A Four-Helix Minibinder on a KEOPS Complex Component, Swap by Swap

The target is a component of the KEOPS complex from a Thermoplasmatales archaeon, and the chain used here may be only one domain of it. The surface the binder covers is built mostly from helices, with a short loop at I143 and D144. It mixes two characters. Greasy side chains (I143, F147, L151, F153, L158 and I162) and small alanines (A142, A157 and A161) offer hydrophobic contact, while acids (E42, E139, D144, D150 and E154) thread between them, with the basic K138 at one edge.

The binder is an 80-residue protein of four helices. Structures and outcomes alike are computed, not measured: the effect of each swap is inferred from how favorably a structure prediction model judges the interface.

Target sequence: MIIIGAKGKMRVEDAFRELKEFCERNSIIGQVFDADLVLGEEHLIVAYEHAKRAFEKGKNICKKIEMEMLLYAAGKRQINEAISLIGAKKEGRYAFFFYGEIEREKLTDFISSFGLKIDQKVIEFRKEKLKKIGISEKELSAIDEKFHKDLIFEKIALLDAIK

Starting binder sequence: SRKRGILMLELFYEKIEGEKNPILREFADALKKLVESAKANDREGIKKYVERAEEILDRAPDFLGPYGRRILDQSFKEVS

Structure prediction before any mutation:
């Protein structure tokens, strides 16, 4: 798995289509997220693992694993809600997720072709992201701060039981 | 503190109280009764419903992430 942070204004009309075509050409899985709602690399790794298990068990609700990954990363039952929450916007900070055999340089060249600047720091956990992803102030006040970044994993796990 | 334990159990209950999944229904019932017992200082009720909640988690833990059991266990300890 390769996770690449980037920022800026995308200089393409349809980044999702370009990403889909790039991944198909290279026989890899790829997805892009709003990094402001990404709580570190492990957040995306765990979301992918859940999506993979859903496909293996026939419990997936999306036709493609990279779309199912959006559900888990956002902790949402419906793909439209997941895209609205954690889906990449036209400008801002981005987390690109890739799975498969490919050189990192090819991935960074592709991302740079959107006019984005590589910046891995955008993916890092920050307390401000917790409320954006939907973790309530009540929950944060009741739980030791050392567990706050782990609350996303609880949201992801619960999704399997409520999806 | 007991107040914190109650709050955490109430927050978890709120996340699952409307769900149709039978395991979540069973766990929600145990949590509701545990919170009621804790608020009433009912020591036998607390013991009973902590044991019931723990039995459910031992049998069917897959709705929790890697830290969920630890968070709930701390809450059970706090209300006990």
């Amino acid at each position: 798995m390769i996770i690449i942070g980037a920022k800026g204004k995308m200089r393409v009309e349809d980044a999702f289509r370009e990403l889909k075509e790039f991944c198909e050409r290279n026989s890899i899985i790829g997805q892009v997220f709003d990094a402001d709602l990404v709580l570190g690399e492990e957040h995306l790794i765990v979301a992918y693992e859940h999506a993979k298990r859903a496909f293996e068990k026939g419990k997936n609700i999306c036709k493609k694993i990279e779309m199912e990954m959006l559900l888990y990363a956002a902790g949402k039952r419906q793909i439209n809600e997941a895209i609205s929450l954690i889906g990449a916007k036209k400008e801002g900070r981005y987390a690109f997720f890739f799975y498969g055999e490919i050189e990192r340089e090819k991935l960074t060249d592709f991302i740079s072709s959107f006019g984005l600047k590589i910046d891995q720091k955008v993916i890092e956990f920050r307390k401000e992201k917790l409320k954006k992803i939907g973790i309530s102030e009540k929950e944060l006040s009741a739980i030791d701060e050392k567990f706050h970044k782990d609350l996303i994993f609880e949201k992801i796990a619960l999704l399997d039981a409520i999806k | 503190s007991r107040k914190r334990g109650i709050l955490m159990l109430e927050l978890f209950y709120e996340k699952i109280e409307g769900e149709k999944n039978p395991i979540l229904r069973e766990f929600a019932d145990a949590l509701k009764k545990l919170v009621e017992s804790a608020k009433a200082n009912d020591r036998e009720g607390i013991k009973k419903y902590v044991e019931r909640a723990e039995e459910i988690l031992d049998r069917a833990p897959d709705f929790l992430g890697p830290y969920g059991r630890r968070i709930l266990d701390q809450s059970f300890k706090e209300v006990s």

In the starting model, binder helix 1 lays L7 and M8 against target A142, L11 against K138 and E139, and K15 beside E139 in a salt bridge. The loop after helix 1 brings E19 to R77 and I162, and the side chain of N21 hydrogen-bonds to the backbone of A161. L24, in helix 2, rests on L158 and A161. Near the start of helix 4, Y67 lies on D150 and F153. This design is the first incumbent, the running best against which each mutant is compared.

The first mutant carries F12Y, a swap in binder helix 1. It is predicted to bind more tightly than the incumbent. F12 has no steady contact with the target, whereas Y12 hydrogen-bonds to E154 and rests against it. The likely reason is polarity: tyrosine keeps the aromatic ring but adds a hydroxyl that can pair with an acid. Nearby, R4 now forms a salt bridge with D144, and K15 trades E139 for E154. F12Y is carried forward.

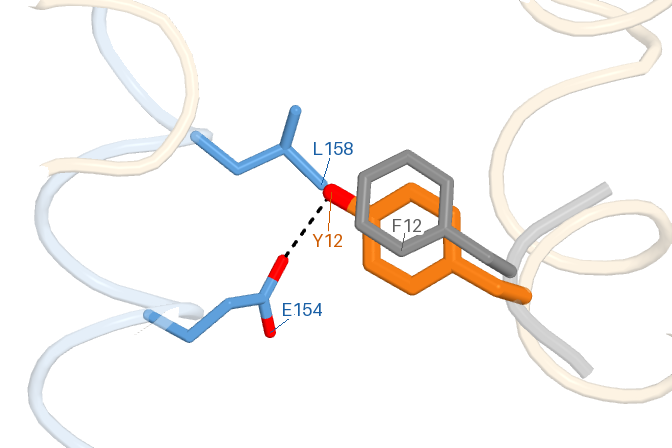
Close-up of F12Y, with the old side chain gray, the new one orange, and target residues E154 and L158 blue. Here and below, any dashes link polar atoms that lie close in one sampled model; the description keeps to bonds found in a majority of the models.

The next mutant combines E19F, in the loop after helix 1, with F63Y, in the loop between helices 3 and 4. It is predicted to bind about as tightly as the incumbent, which stays unchanged. E19 had a salt bridge with R77 and contact with I162; F19 instead covers L158, A161 and I162. Y63 keeps F63's contacts with L158 and A161 and adds A157. Against these gains, N21 loses its hydrogen bond to the A161 backbone and Y67 loses one to E42. Added hydrophobic contact may simply be offset by lost polar contact, and the pair cannot be separated.

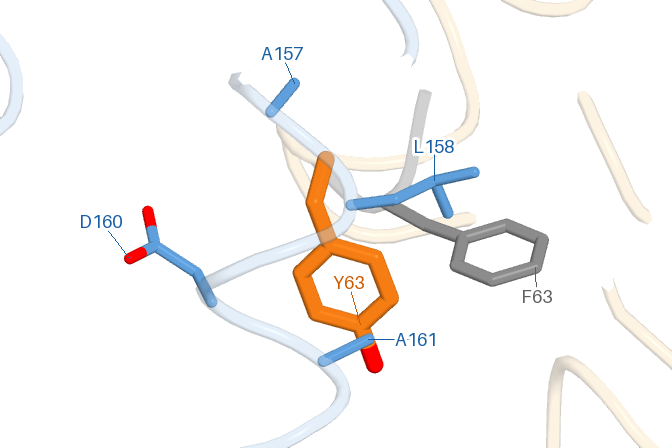
Close-up of F63Y, with target residues A157, L158, D160 and A161.

Four swaps come together in the following mutant: Y12F in helix 1, and Y67E, G68H and R70P in helix 4. The prediction is much weaker binding, so none is kept. In the incumbent, Y12 and Y67 hydrogen-bond to E154 and E42, Y67 also covers D150 and F153, G68 lies lightly against E154, and R70 contacts F147 and pairs with D150. The mutant yields no reliable placement on the target, so its new contacts cannot be read. Proline is a poor fit within a helix, which may contribute, but nothing here isolates R70P from the other three.

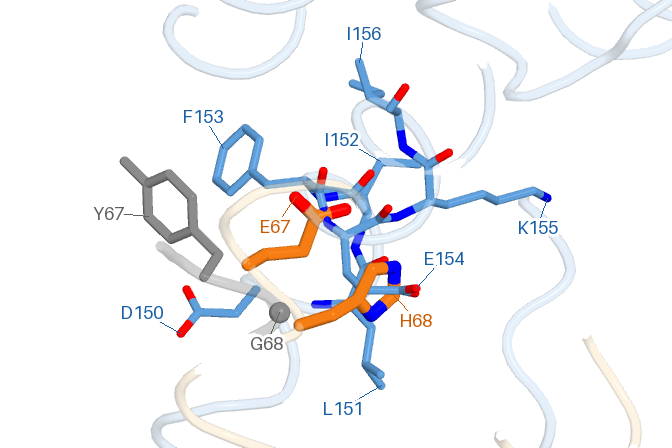
Close-up of Y67E and G68H, with the variant laid onto the earlier design's pose and target residues D150, L151, I152, F153, E154, K155 and I156.

The loop position 63 is changed alone in the mutant F63I. Here the model predicts tighter binding. F63 touches both L158 and A161, while I63 contacts only A161, so a tally of contacts does not explain the gain. One possibility is size: a smaller hydrophobic side chain may fit better beside an alanine. F63I joins F12Y in the incumbent.

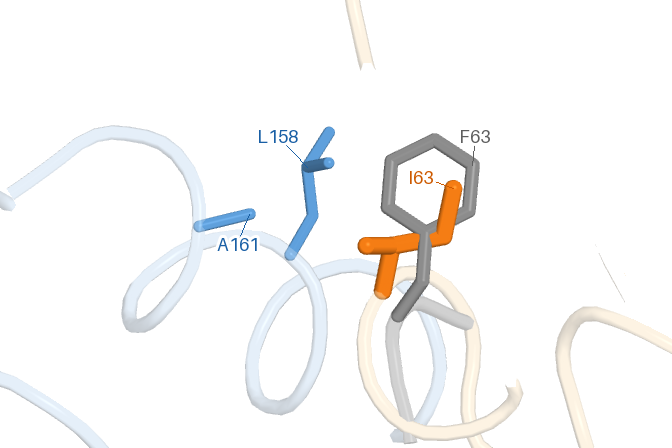
Close-up of F63I, with target residues L158 and A161.

Another group of four follows: M8A and K15R in helix 1, I56V in helix 3, and S75V in helix 4. This mutant, too, is predicted to bind more tightly. M8 sat against A142 and I143, and A8 only grazes them. R15 keeps the salt bridge with E154, though it lies near the like-charged K155. Position 56 has no steady target contact before or after. V75 lightly meets I143, which S75 did not reach, and I71 gains contact with F147. Replacing a polar side chain with a hydrophobic one near I143 may help, but the four swaps share the result. All four are carried forward.

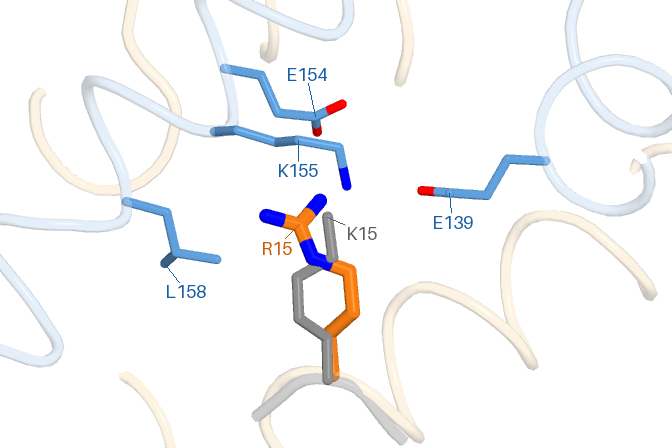
Close-up of K15R, with target residues E139, E154, K155 and L158.

The next mutant pairs R15K in helix 1 with I71A in helix 4. It is predicted to bind more weakly, and the incumbent stands. K15 forms salt bridges with both E139 and E154, so the charge pairing is not lost. I71, however, covers I143, F147, D150 and L151, while A71 retains only F147. The shorter side chain's lost hydrophobic contact is a plausible reason, although the two swaps were not tested apart.

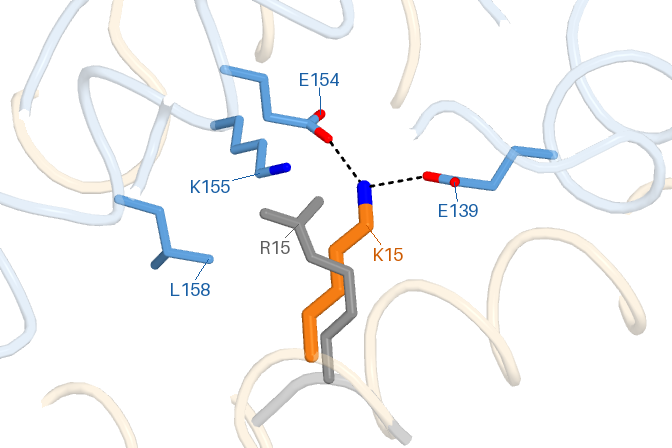
Close-up of R15K, with target residues E139, E154, K155 and L158.

In helix 4, the mutant L72M replaces one hydrophobic side chain with another. Predicted binding is essentially unchanged, and the swap is not adopted. L72 makes only slight contact with E154, and M72 makes no steady contact at all. With so little interaction to lose, a neutral result is unsurprising.

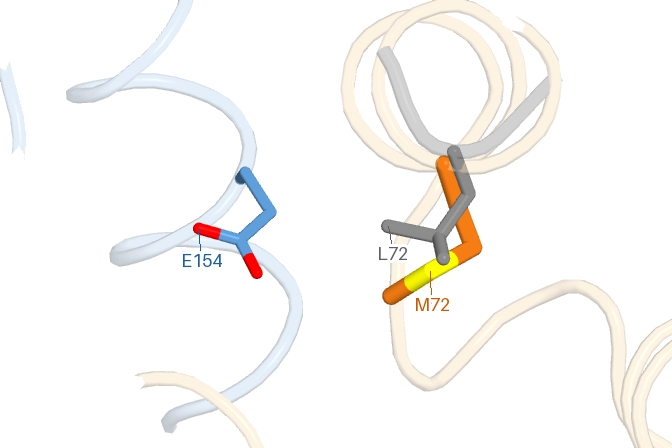
Close-up of L72M, with target residue E154.

Four positions change at once in the mutant with R4M in helix 1, L24W in helix 2, I63W in the loop before helix 4, and V75W in helix 4. It is predicted to bind far more weakly, and the incumbent is retained. There, R4 rests on A142, L24 on L158 and A161, and I63 on A161, while V75 lightly meets I143. I63 also shares a backbone-to-backbone hydrogen bond with L158. The model finds no dependable placement for the mutant. Three bulky tryptophans may be too large for these sites, but the individual effects remain unknown.

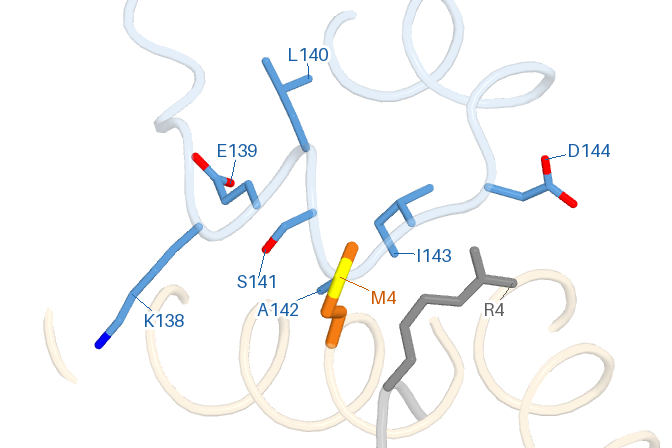
Close-up of R4M, with the variant laid onto the earlier design's pose and target residues K138, E139, L140, S141, A142, I143 and D144.

The mutant R15A removes a charged side chain from helix 1. It is predicted to bind about as tightly as the incumbent, which does not change. R15 has a salt bridge with E154 but also sits near the positive K155; A15 has neither and just brushes I162. The favorable and unfavorable charge effects may roughly cancel. Around it, L64 gains contact with L158 as L24 loses it.

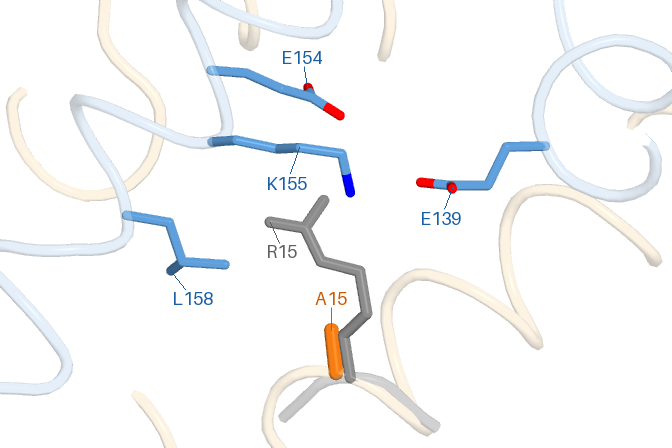
Close-up of R15A, with target residues E139, E154, K155 and L158.

Position 15 changes again in the next mutant, R15K, this time together with N21P in the loop after helix 1. Binding is predicted to be much weaker, so the incumbent keeps R15 and N21. The N21 side chain hydrogen-bonds to the backbone of A161, an interaction that proline's side chain cannot make. No trustworthy pose emerges for the mutant, so its contacts say nothing more. Proline's rigidity may disturb the loop, but the paired swaps leave the cause open.

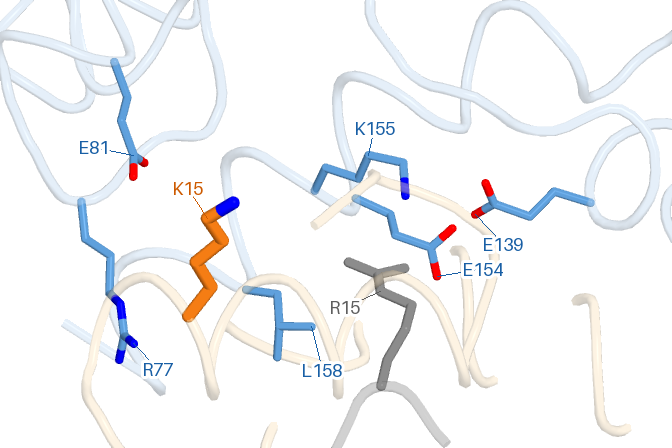
Close-up of R15K, with the variant laid onto the earlier design's pose and target residues R77, E81, E139, E154, K155 and L158.

A single swap in helix 1, A8E, defines the following mutant. It is predicted to bind far more weakly than the incumbent, and A8 stays. E8 actually makes fuller contact with A142 and I143 than A8 does, but it brings a negative charge near E154. Repulsion between the two acids is the likely reason, and it seems to outweigh the added contact. L24 also moves from L158 toward I162.

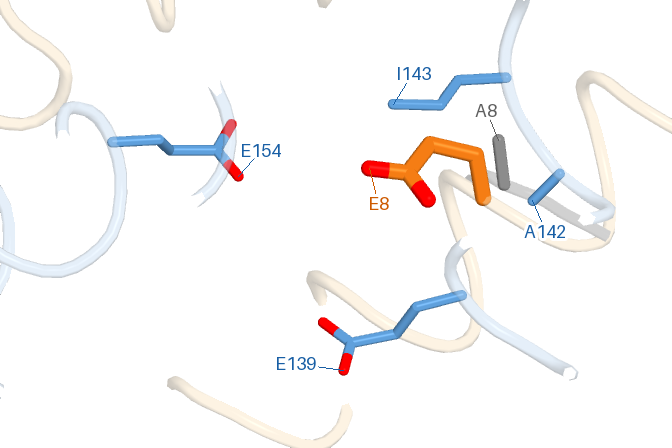
Close-up of A8E, with target residues E139, A142, I143 and E154.

One turn earlier in the sequence of helix 1 lies the site of the next mutant, L7M. The model predicts no real change in binding, and the incumbent keeps leucine. Both L7 and M7 rest against A142. The two side chains are similarly hydrophobic, which probably makes them interchangeable here.

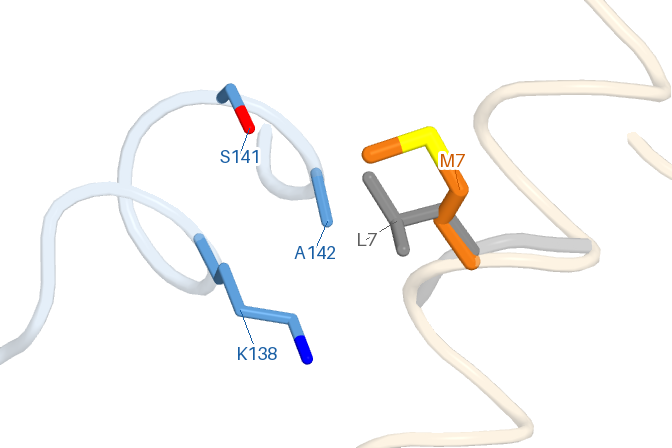
Close-up of L7M, with target residues K138, S141 and A142.

The mutant V75A trims a side chain in helix 4. It is predicted to bind more weakly, so V75 remains. Valine's contact with I143 is light, but alanine makes no steady contact with the target. The smaller side chain probably gives up a little useful hydrophobic contact.

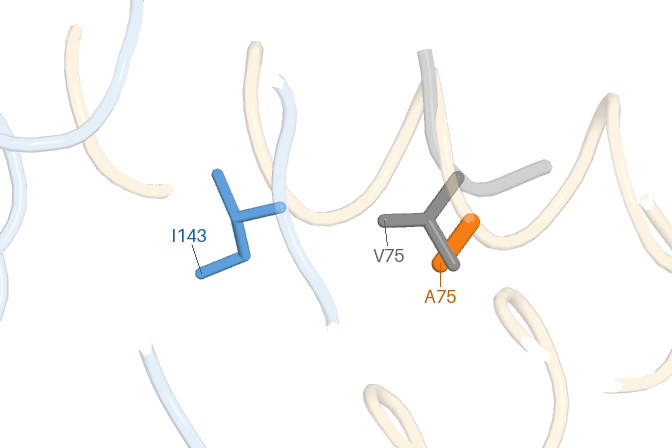
Close-up of V75A, with target residue I143.

The next mutant has four swaps: L11F and R15Q in helix 1, I63S in the loop before helix 4, and I71L in helix 4. Much weaker binding is predicted, and none is adopted. F11 keeps L11's contacts with K138 and E139, and Q15 hydrogen-bonds to K155 and rests on L158. S63, however, only skims H50, A157 and D160, and L71 loses all steady contact. The whole binder also shifts, costing Y12 its contacts with E154. Lost hydrophobic contact at 63 and 71 may contribute, but no single swap can be blamed.

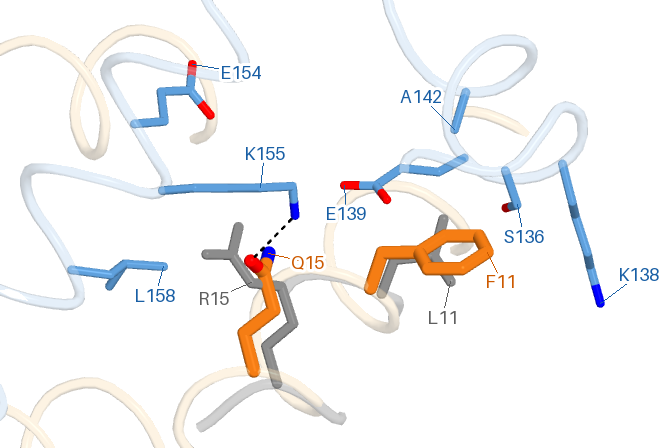
Close-up of R15Q and L11F, with target residues S136, K138, E139, A142, E154, K155 and L158.

F27L in helix 2 and Y67E in helix 4 make up the following mutant. It is predicted to bind more tightly than the incumbent. Position 27 has no steady target contact with either residue. Y67 hydrogen-bonds to E42 and covers D150 and F153; E67 keeps the latter two contacts but places its negative charge near E42. The contacts do not explain this gain, and the pair leaves its source unresolved. Both swaps enter the incumbent.

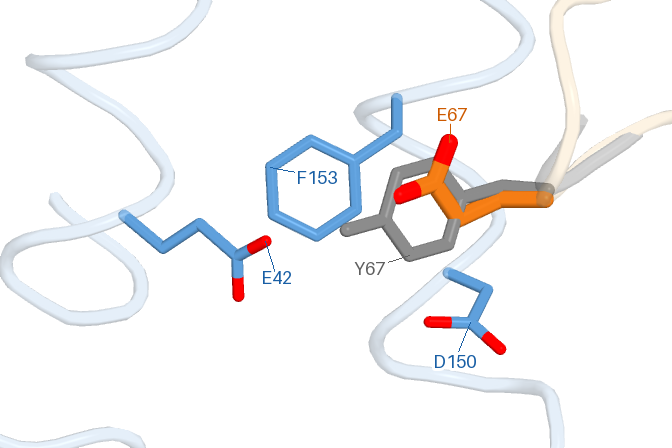
Close-up of Y67E, with target residues E42, D150 and F153.

The next mutant, Y12F, returns helix 1 to its original residue at that position. It is predicted to bind far more weakly, so Y12 is kept. Y12 hydrogen-bonds to E154 and rests on it, whereas F12 lies against L158. The binder shifts as well, and R4 loses its salt bridge with D144 and its contact with A142. Phenylalanine's lack of a hydroxyl to pair with E154 is the likely root of the loss.

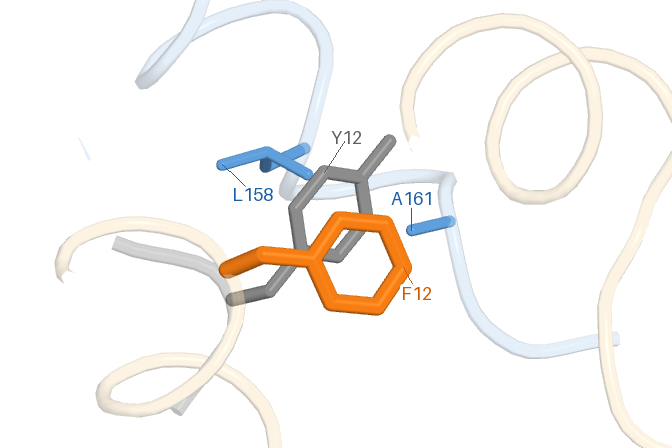
Close-up of Y12F, with the old binder laid onto the new pose and target residues L158 and A161.

The overall best design is therefore the incumbent that Y12F failed to displace. It differs from the start by M8A, F12Y, K15R, F27L, I56V, F63I, Y67E and S75V, and is predicted to bind far more tightly than the starting design.

Final binder sequence: SRKRGILALELYYERIEGEKNPILRELADALKKLVESAKANDREGIKKYVERAEEVLDRAPDILGPEGRRILDQVFKEVS

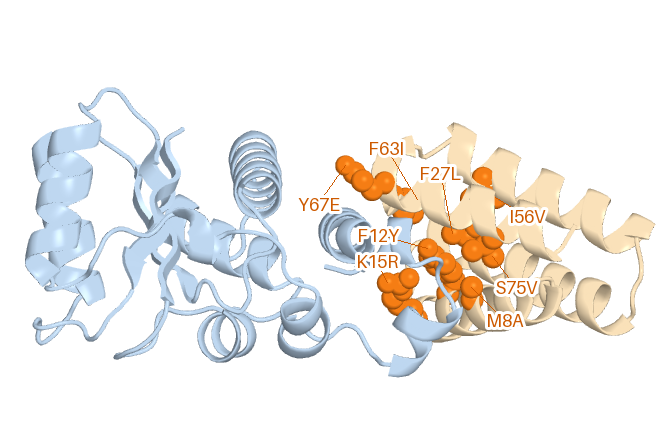
The whole final complex, with the target pale blue, the binder pale orange, and the side chains that differ from the start shown as orange spheres.

What does this target want from a binder? The predictions most clearly favor tyrosine at position 12, where both single swaps point to a polar aromatic beside E154. Position 8 favors a small, uncharged side chain: glutamate alone is heavily penalized, although alanine's advantage over methionine was seen only within a group. At position 63, isoleucine is favored over phenylalanine, while tryptophan and serine appear only in failing groups. Valine at 75 is favored over alanine near I143, and isoleucine at 71 looks valuable across I143, F147, D150 and L151, though its replacements were never tested alone.

Other positions are more forgiving. Leucine and methionine are predicted to be equivalent at 7 and at 72, as are arginine and alanine at 15, so a salt bridge with E154 from that position is not essential. Glutamate at 67 is acceptable in the best design despite the nearby E42, for reasons the contacts leave unclear. R4, which pairs with D144, and N21, which reaches the A161 backbone, are sensible to keep, but their own contributions were not isolated.

Overall, the predictions favor fitted hydrophobic side chains over the greasy patches and a tyrosine hydroxyl at E154. They advise against a new acid at position 8, and they counsel caution with proline at 21 or 70 and with several bulky aromatics added at once.